The starting design was an 86-residue minibinder against a DUF3343 domain-containing protein from Vagococcus, and it lay mainly along one target helix.

Target sequence: MDYLVAFNSTHQAMEVELWIKEAQLNARLIPTPESIAASCGLALKFNESSLASIVQHLRKNNQQVDMYQIVIDQQKLKTYVRCQMEGVLNE

Starting design: GLSLKEIAAAIMAYVRGYPAGKSILEKYKKEGIDEEKVKEESVKFLKKALKSYSEKEKEELLEKFKKFFDEYLGGGFEEFLKKILN

Backbone model:
Amino acid sequence: MDYLVAFNSTHQAMEVELWIKEAQLNARLIPTPESIAASCGLALKFNESSLASIVQHLRKNNQQVDMYQIVIDQQKLKTYVRCQMEGVLNE
Amino acid sequence: GLSLKEIAAAIMAYVRGYPAGKSILEKYKKEGIDEEKVKEESVKFLKKALKSYSEKEKEELLEKFKKFFDEYLGGGFEEFLKKILN
């Protein structure tokens, strides 16, 4: 399962990207997909293996972001389904 | 007013080749931001990148920062880099 986090500021996105590199997590910054309304145009794409670490980091730092699941339909089109950080991890 | 942190992050994003910094950098050009304060804030990102990126990514980053300095800040990247590495 792949996920996407859309950032609210360029500063937020670049701070997280540097942390991703430092922590050696499997995640990438990409331009925000056009179907997502985003304030800064940067998003972090990652999969289930990095999910817990990334969500814990974002929550510890009180980061306000929009989170999505990436869903591929029968026609191989990507859809981004809004989800809650708290809902993807048991607390 | 743009914050110094957003300007420094926009420079980093632009240097990394992301299009998302452009509107912030266009405002920087129009508003006449203090170059020395922007350089100071950018040091934080540059130092972290130099410690965290692969050698290939570091070489690419430094080359693009030099080009940014030449185009927008009047050059002097090598002397700036010496100061932040000492």

From the binder's first helix, Glu6 hydrogen-bonded to target Ser9 and the backbone of Thr10 and His11, Ala9 and Met12 rested against the helix, and Arg16 paired with target Glu17. Binder loop residues Tyr18 and Ala20 reached the target's strands around Leu42. From the third helix, Phe45 covered target His11, Met14 and Leu18, and Lys48 paired with target Glu15.

All structures and changes in binding came from a computational model that scored predicted interfaces, and none was measured. Each trial mutated the best binder so far, called the parent sequence.

The first trial combined Glu6→Asp with Ala20→Asp and was inferior by the score. The model could not place the variant reliably. Aspartate may have been too short for Glu6's hydrogen bonds, or its charge may have suited the surface at target Gly41 and Leu42 poorly.

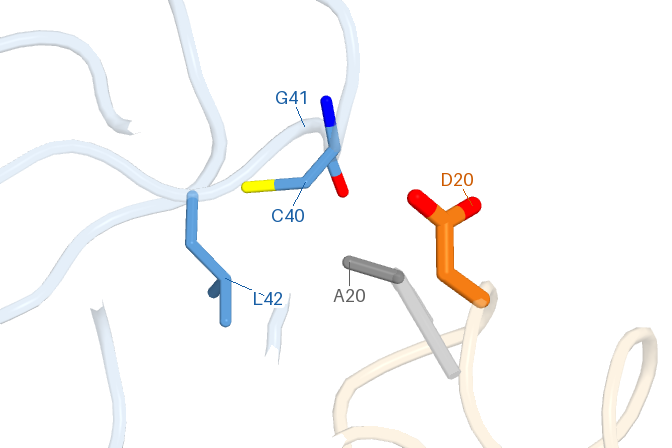
Ala20→Asp near target Cys40, Gly41 and Leu42, overlaid on the parent's pose, with the old side chain gray, the new one orange and target residues blue. These views use one predicted model apiece and draw its polar contacts as dashes; the text counts only contacts that most of the models share.

Ala9→Leu was predicted to be deleterious, and left the binding mode uncertain. Alanine had sat directly against target Thr10 and His11, so a larger side chain probably held the two helices apart.

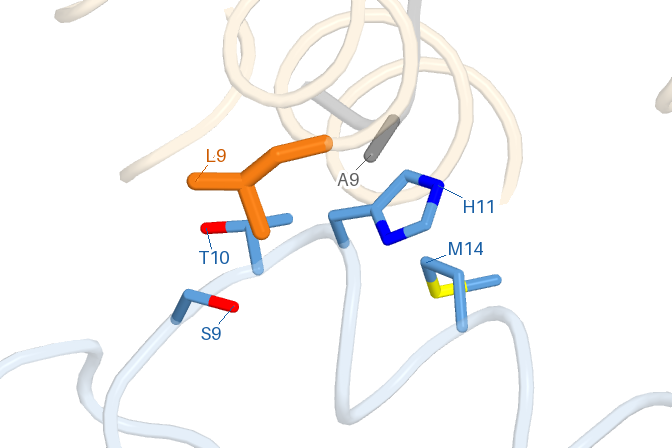
Ala9→Leu overlaid on the parent's pose, with target Ser9, Thr10, His11 and Met14.

Glu6→Asn with Ala20→Leu also scored as inferior, with no dependable placement. Asparagine lacked glutamate's reach and charge, both useful where backbone NH groups are exposed at the start of a target helix. Leucine also added bulk beside target Leu42, and either change could have been responsible.

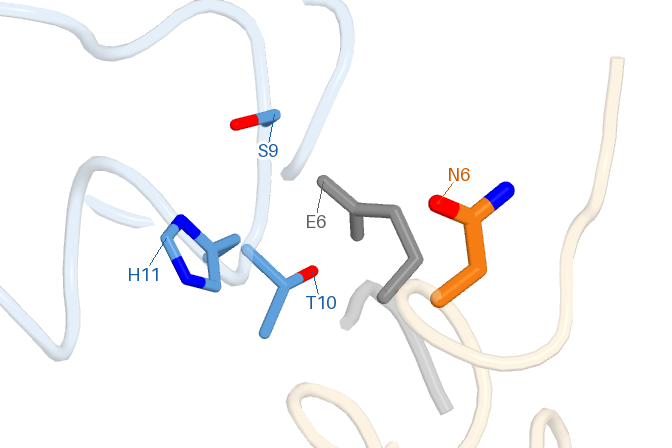
Glu6→Asn overlaid on the parent's pose, with target Ser9, Thr10 and His11.

Ala49→Tyr, in the third helix, was predicted to be beneficial and became the parent sequence. Alanine had only grazed target Leu18. Tyrosine lay against it and hydrogen-bonded to target Glu17 and the backbone of Met14, while binder Tyr53 gave up its own bond to Glu17. The ring appeared to fill vacant space and bring a hydroxyl within reach of polar partners.

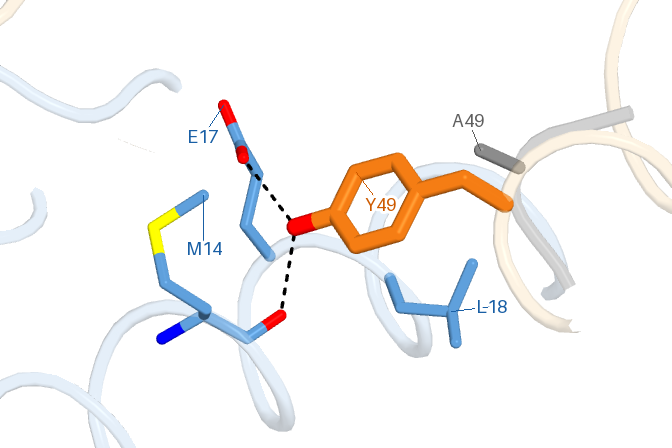
Ala49→Tyr with target Met14, Glu17 and Leu18.

Ala9→Gln together with Ala13→Ile was far inferior by the score. In the parent, both alanines touched target Met14, and Ala9 also met Thr10 and His11. No trustworthy complex emerged, which suggested crowding along this close-fitting face of the first helix.

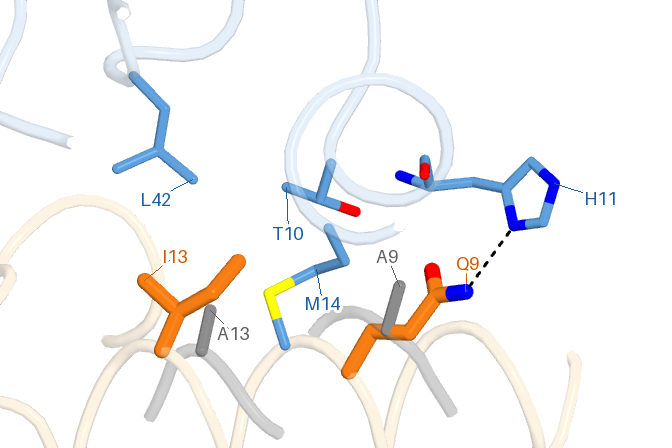
Ala9→Gln and Ala13→Ile with target Thr10, His11, Met14 and Leu42.

A trial of Ala20→Glu and Lys48→Phe was predicted to be strongly deleterious, and the variant's position was unresolved. Phenylalanine could not replace the lysine's salt bridge to target Glu15, and glutamate put a charge where alanine had met target Leu42. Their effects could not be separated.

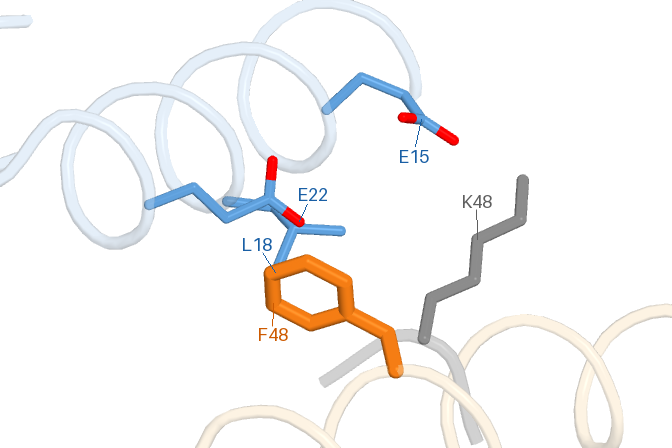
Lys48→Phe overlaid on the parent's pose, with target Glu15, Leu18 and Glu22.

Lys48→Leu with Ser52→Gly was inferior to the parent sequence. Leucine kept the contact with target Leu18 but lost the salt bridge to Glu15, and glycine scarcely reached target Lys21, which serine had touched. The lost charge pair was a plausible cause, as was glycine's tendency to loosen a helix.

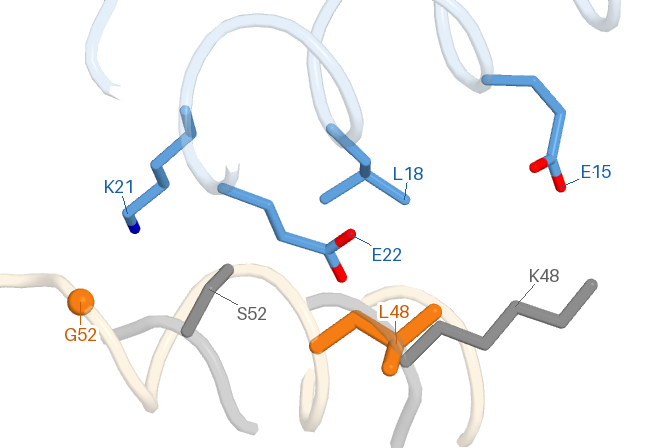
Lys48→Leu and Ser52→Gly with target Glu15, Leu18, Lys21 and Glu22.

Ala9→Leu returned alongside Ala13→Glu, and the pair scored far below the parent sequence. The model found no convincing arrangement. Leucine had already been deleterious alone on the starting design, and glutamate may have added to the cost by pressing a charge against target Met14.

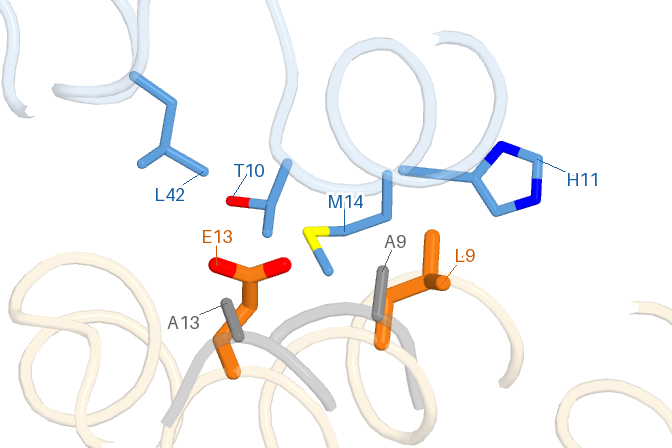
Ala9→Leu and Ala13→Glu overlaid on the parent's pose, with target Thr10, His11, Met14 and Leu42.

For Arg16→Glu with Ser52→Gly, the prediction was strongly deleterious, with no reliable docking. The charge reversal would have turned a salt bridge with target Glu17 into repulsion. Glycine also removed the side chain that met target Lys21, so the reversal could not take all the blame.

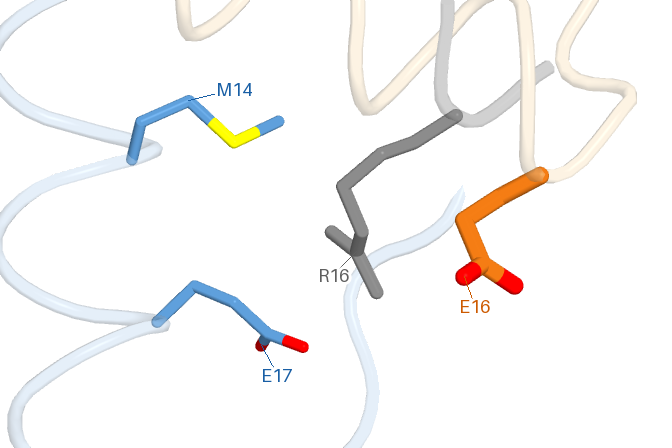
Arg16→Glu with target Met14 and Glu17.

Ser52→Phe with Glu57→Asn was superior by the score, and both mutations were carried forward. Serine had touched only target Lys21, whereas phenylalanine spread over Leu18, Lys21 and Glu22, and binder Tyr49 gained contact with target Met14, Glu17 and Lys21. Asn57, in the fourth helix, dropped the salt bridge to Lys21 and found no lasting partner. Broader nonpolar coverage was the likely benefit, though neither mutation was tried alone.

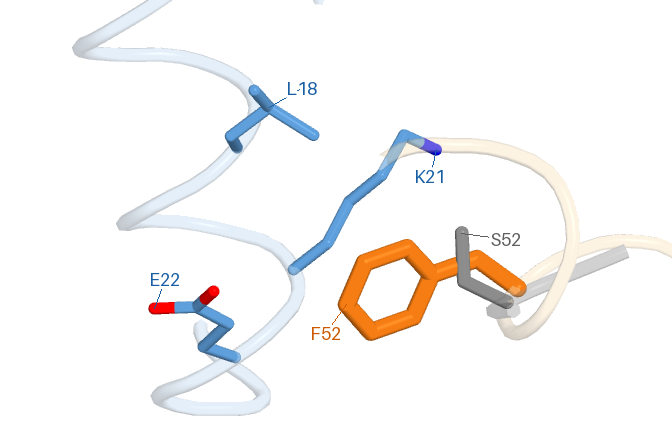
Ser52→Phe with target Leu18, Lys21 and Glu22, the old binder overlaid on the new pose.

Pro19→Tyr with Tyr49→Asp proved far inferior by the score and could not be placed with confidence. Aspartate removed the ring lying across target Met14, Glu17, Leu18 and Lys21, and put a negative charge near Glu17. That seemed the likelier cause, since Pro19 had no consistent target contact, but replacing a proline could also have reshaped the loop.

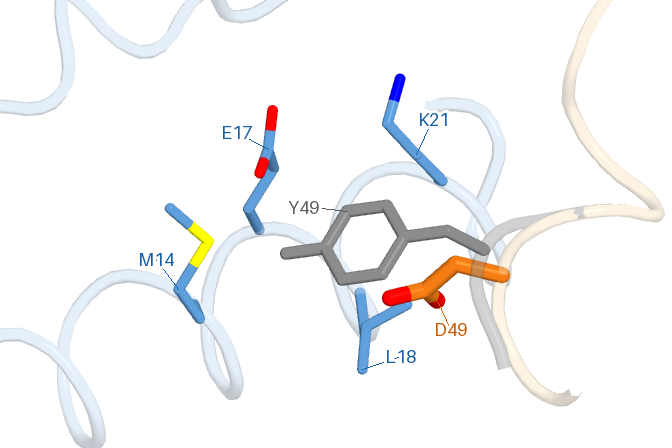
Tyr49→Asp overlaid on the parent's pose, with target Met14, Glu17, Leu18 and Lys21.

Ala9→Met, on its own, was predicted to be strongly deleterious and gave no credible complex. Even a flexible, unbranched side chain apparently could not fit where alanine met target Thr10, His11 and Met14, pointing to size as the constraint.

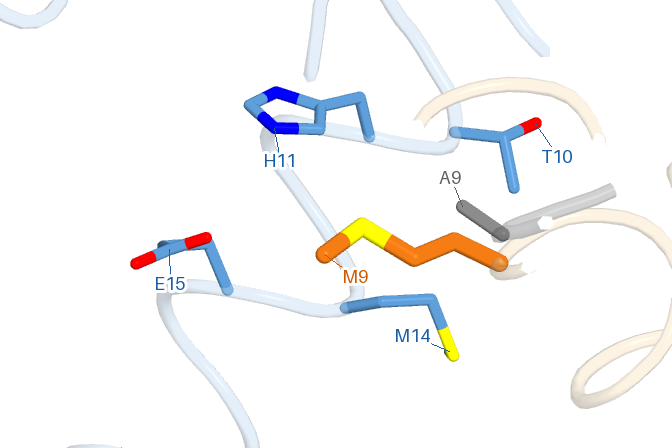
Ala9→Met with target Thr10, His11, Met14 and Glu15.

Ala10→Arg was superior by the score and joined the parent sequence. Alanine had hardly reached target Thr10, while the longer arginine lay against it. Binder Glu6 also gained contact with target Ser9 and Thr10, and binder Pro19 with target Pro31. Arginine formed no salt bridge with the target, so the benefit probably came from added surface and a closer overall fit.

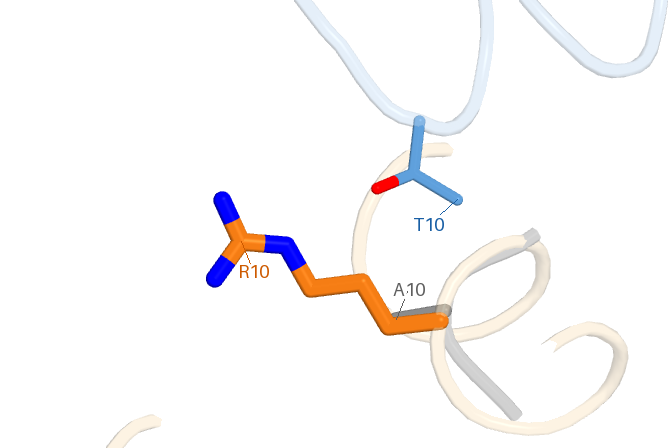
Ala10→Arg with target Thr10.

Ala9→Asp with Tyr18→Arg was predicted to be strongly deleterious, and the binder adopted a different pose. Aspartate hydrogen-bonded to target Thr10 but lost alanine's contact with His11. Tyrosine had bonded to the backbone of target Leu29 and lain against Leu29, Ile30 and Leu42, whereas arginine bonded to the backbone of target Ile36. The new polar contacts evidently did not compensate for the original fit.

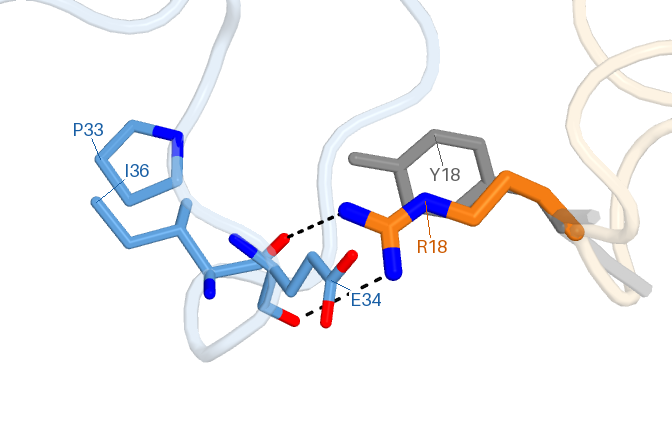
Tyr18→Arg with target Pro33, Glu34 and Ile36, the old binder overlaid on the new pose.

Tyr18→Leu was predicted to be neutral, and the parent sequence kept its tyrosine. The new leucine lost the backbone hydrogen bond and only brushed target Met14, Leu29 and Leu42. An unfavorable approach of binder Arg16 to target Lys21 also disappeared. Either that relief offset the loss, or the tyrosine contributed less than its contacts suggested.

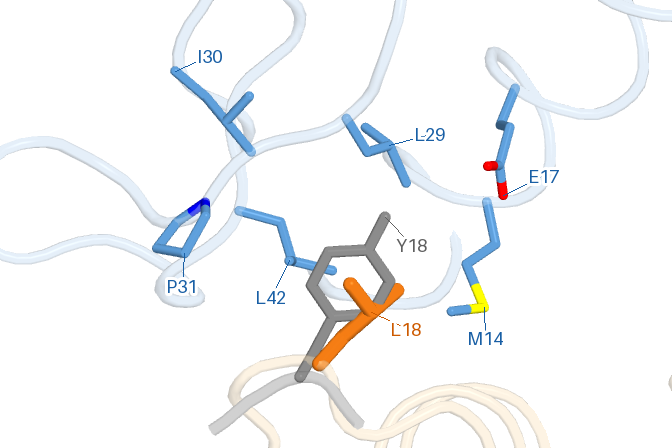
Binder Tyr18→Leu with target Met14, Leu29, Ile30, Pro31 and Leu42.

Glu6→Pro scored as inferior. Glutamate had hydrogen-bonded to the side chain of target Thr10 and the backbone of Thr10 and His11, while proline made only a glancing contact with His11. Binder Phe45 lost its contact with His11 too. This single mutation supported the idea that glutamate anchored the binder by capping the target helix.

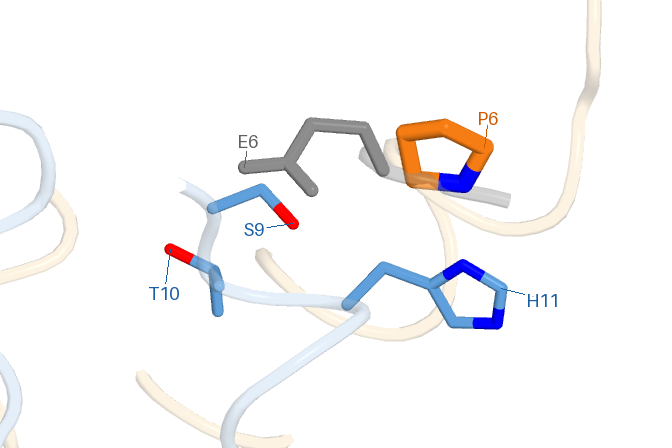
Glu6→Pro with target Ser9, Thr10 and His11.

The prediction for Phe52→Arg was deleterious. Arginine still lay against target Leu18 and Lys21, and added a hydrogen bond to the Leu18 backbone and a salt bridge to Glu22. However, binder Lys51 lost its own bridge to Glu22. One charge pair thus seemed merely to replace another, at the cost of an aromatic face well suited to this patch.

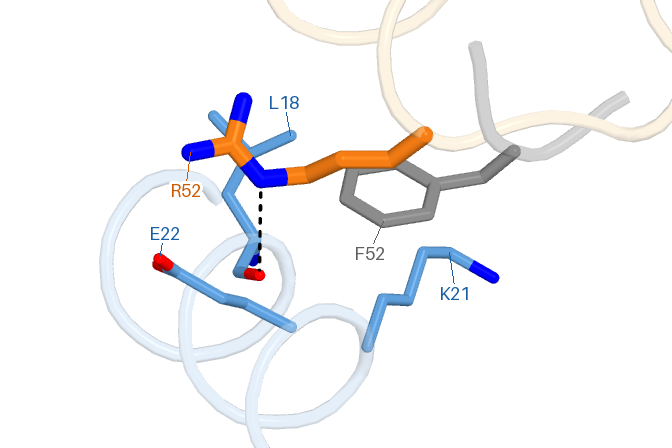
Phe52→Arg with target Leu18, Lys21 and Glu22.

Phe45→Met was neutral by the score and was not kept. Methionine maintained the contact with target Met14 but not with His11, suggesting that nonpolar cover of Met14 mattered more here than the ring itself.

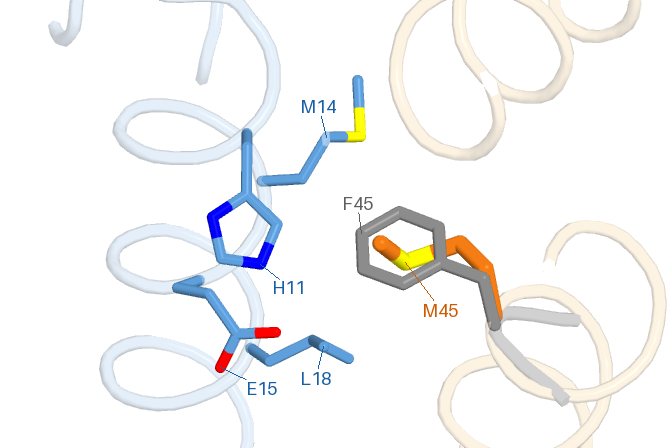
Phe45→Met with target His11, Met14, Glu15 and Leu18.

The best design carried Ala10→Arg, Ala49→Tyr, Ser52→Phe and Glu57→Asn. It was far superior to the start by the score, and its interface was predicted with confidence.

Final design: GLSLKEIAARIMAYVRGYPAGKSILEKYKKEGIDEEKVKEESVKFLKKYLKFYSEKNKEELLEKFKKFFDEYLGGGFEEFLKKILN

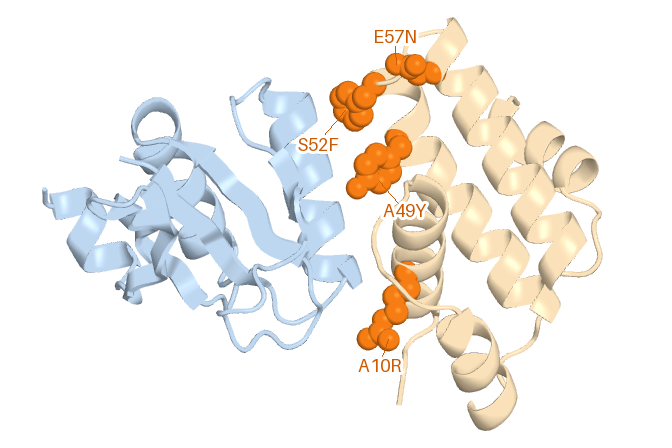
The whole final complex, with the target pale blue, the binder pale orange and side chains that differ from the start as orange spheres.

The predictions favored a binder that gripped the target helix from Thr10 to Glu22 with large side chains where there was room and small ones where the helices met. The third helix was best served by tyrosine at position 49, combining nonpolar contact with hydrogen bonds to target Met14 and Glu17, and by phenylalanine over arginine at 52, covering target Leu18 and the stems of Lys21 and Glu22. In the first helix, the model favored glutamate at 6 to cap the target helix, alanine at 9, and the longer arginine at 10 against target Thr10.

Binder Arg16 and Lys48, facing target Glu17 and Glu15, looked worth keeping, as did the alanines at 13 and 20, although all were changed only in paired mutations. Binder positions 18 and 45 tolerated leucine and methionine respectively, and the salt bridge from 57 appeared dispensable. The predictions argued most clearly against enlarging position 9 or losing the hydrogen bonds from 6. More tentatively, they disfavored acidic side chains near target Glu17 and glycine at binder position 52.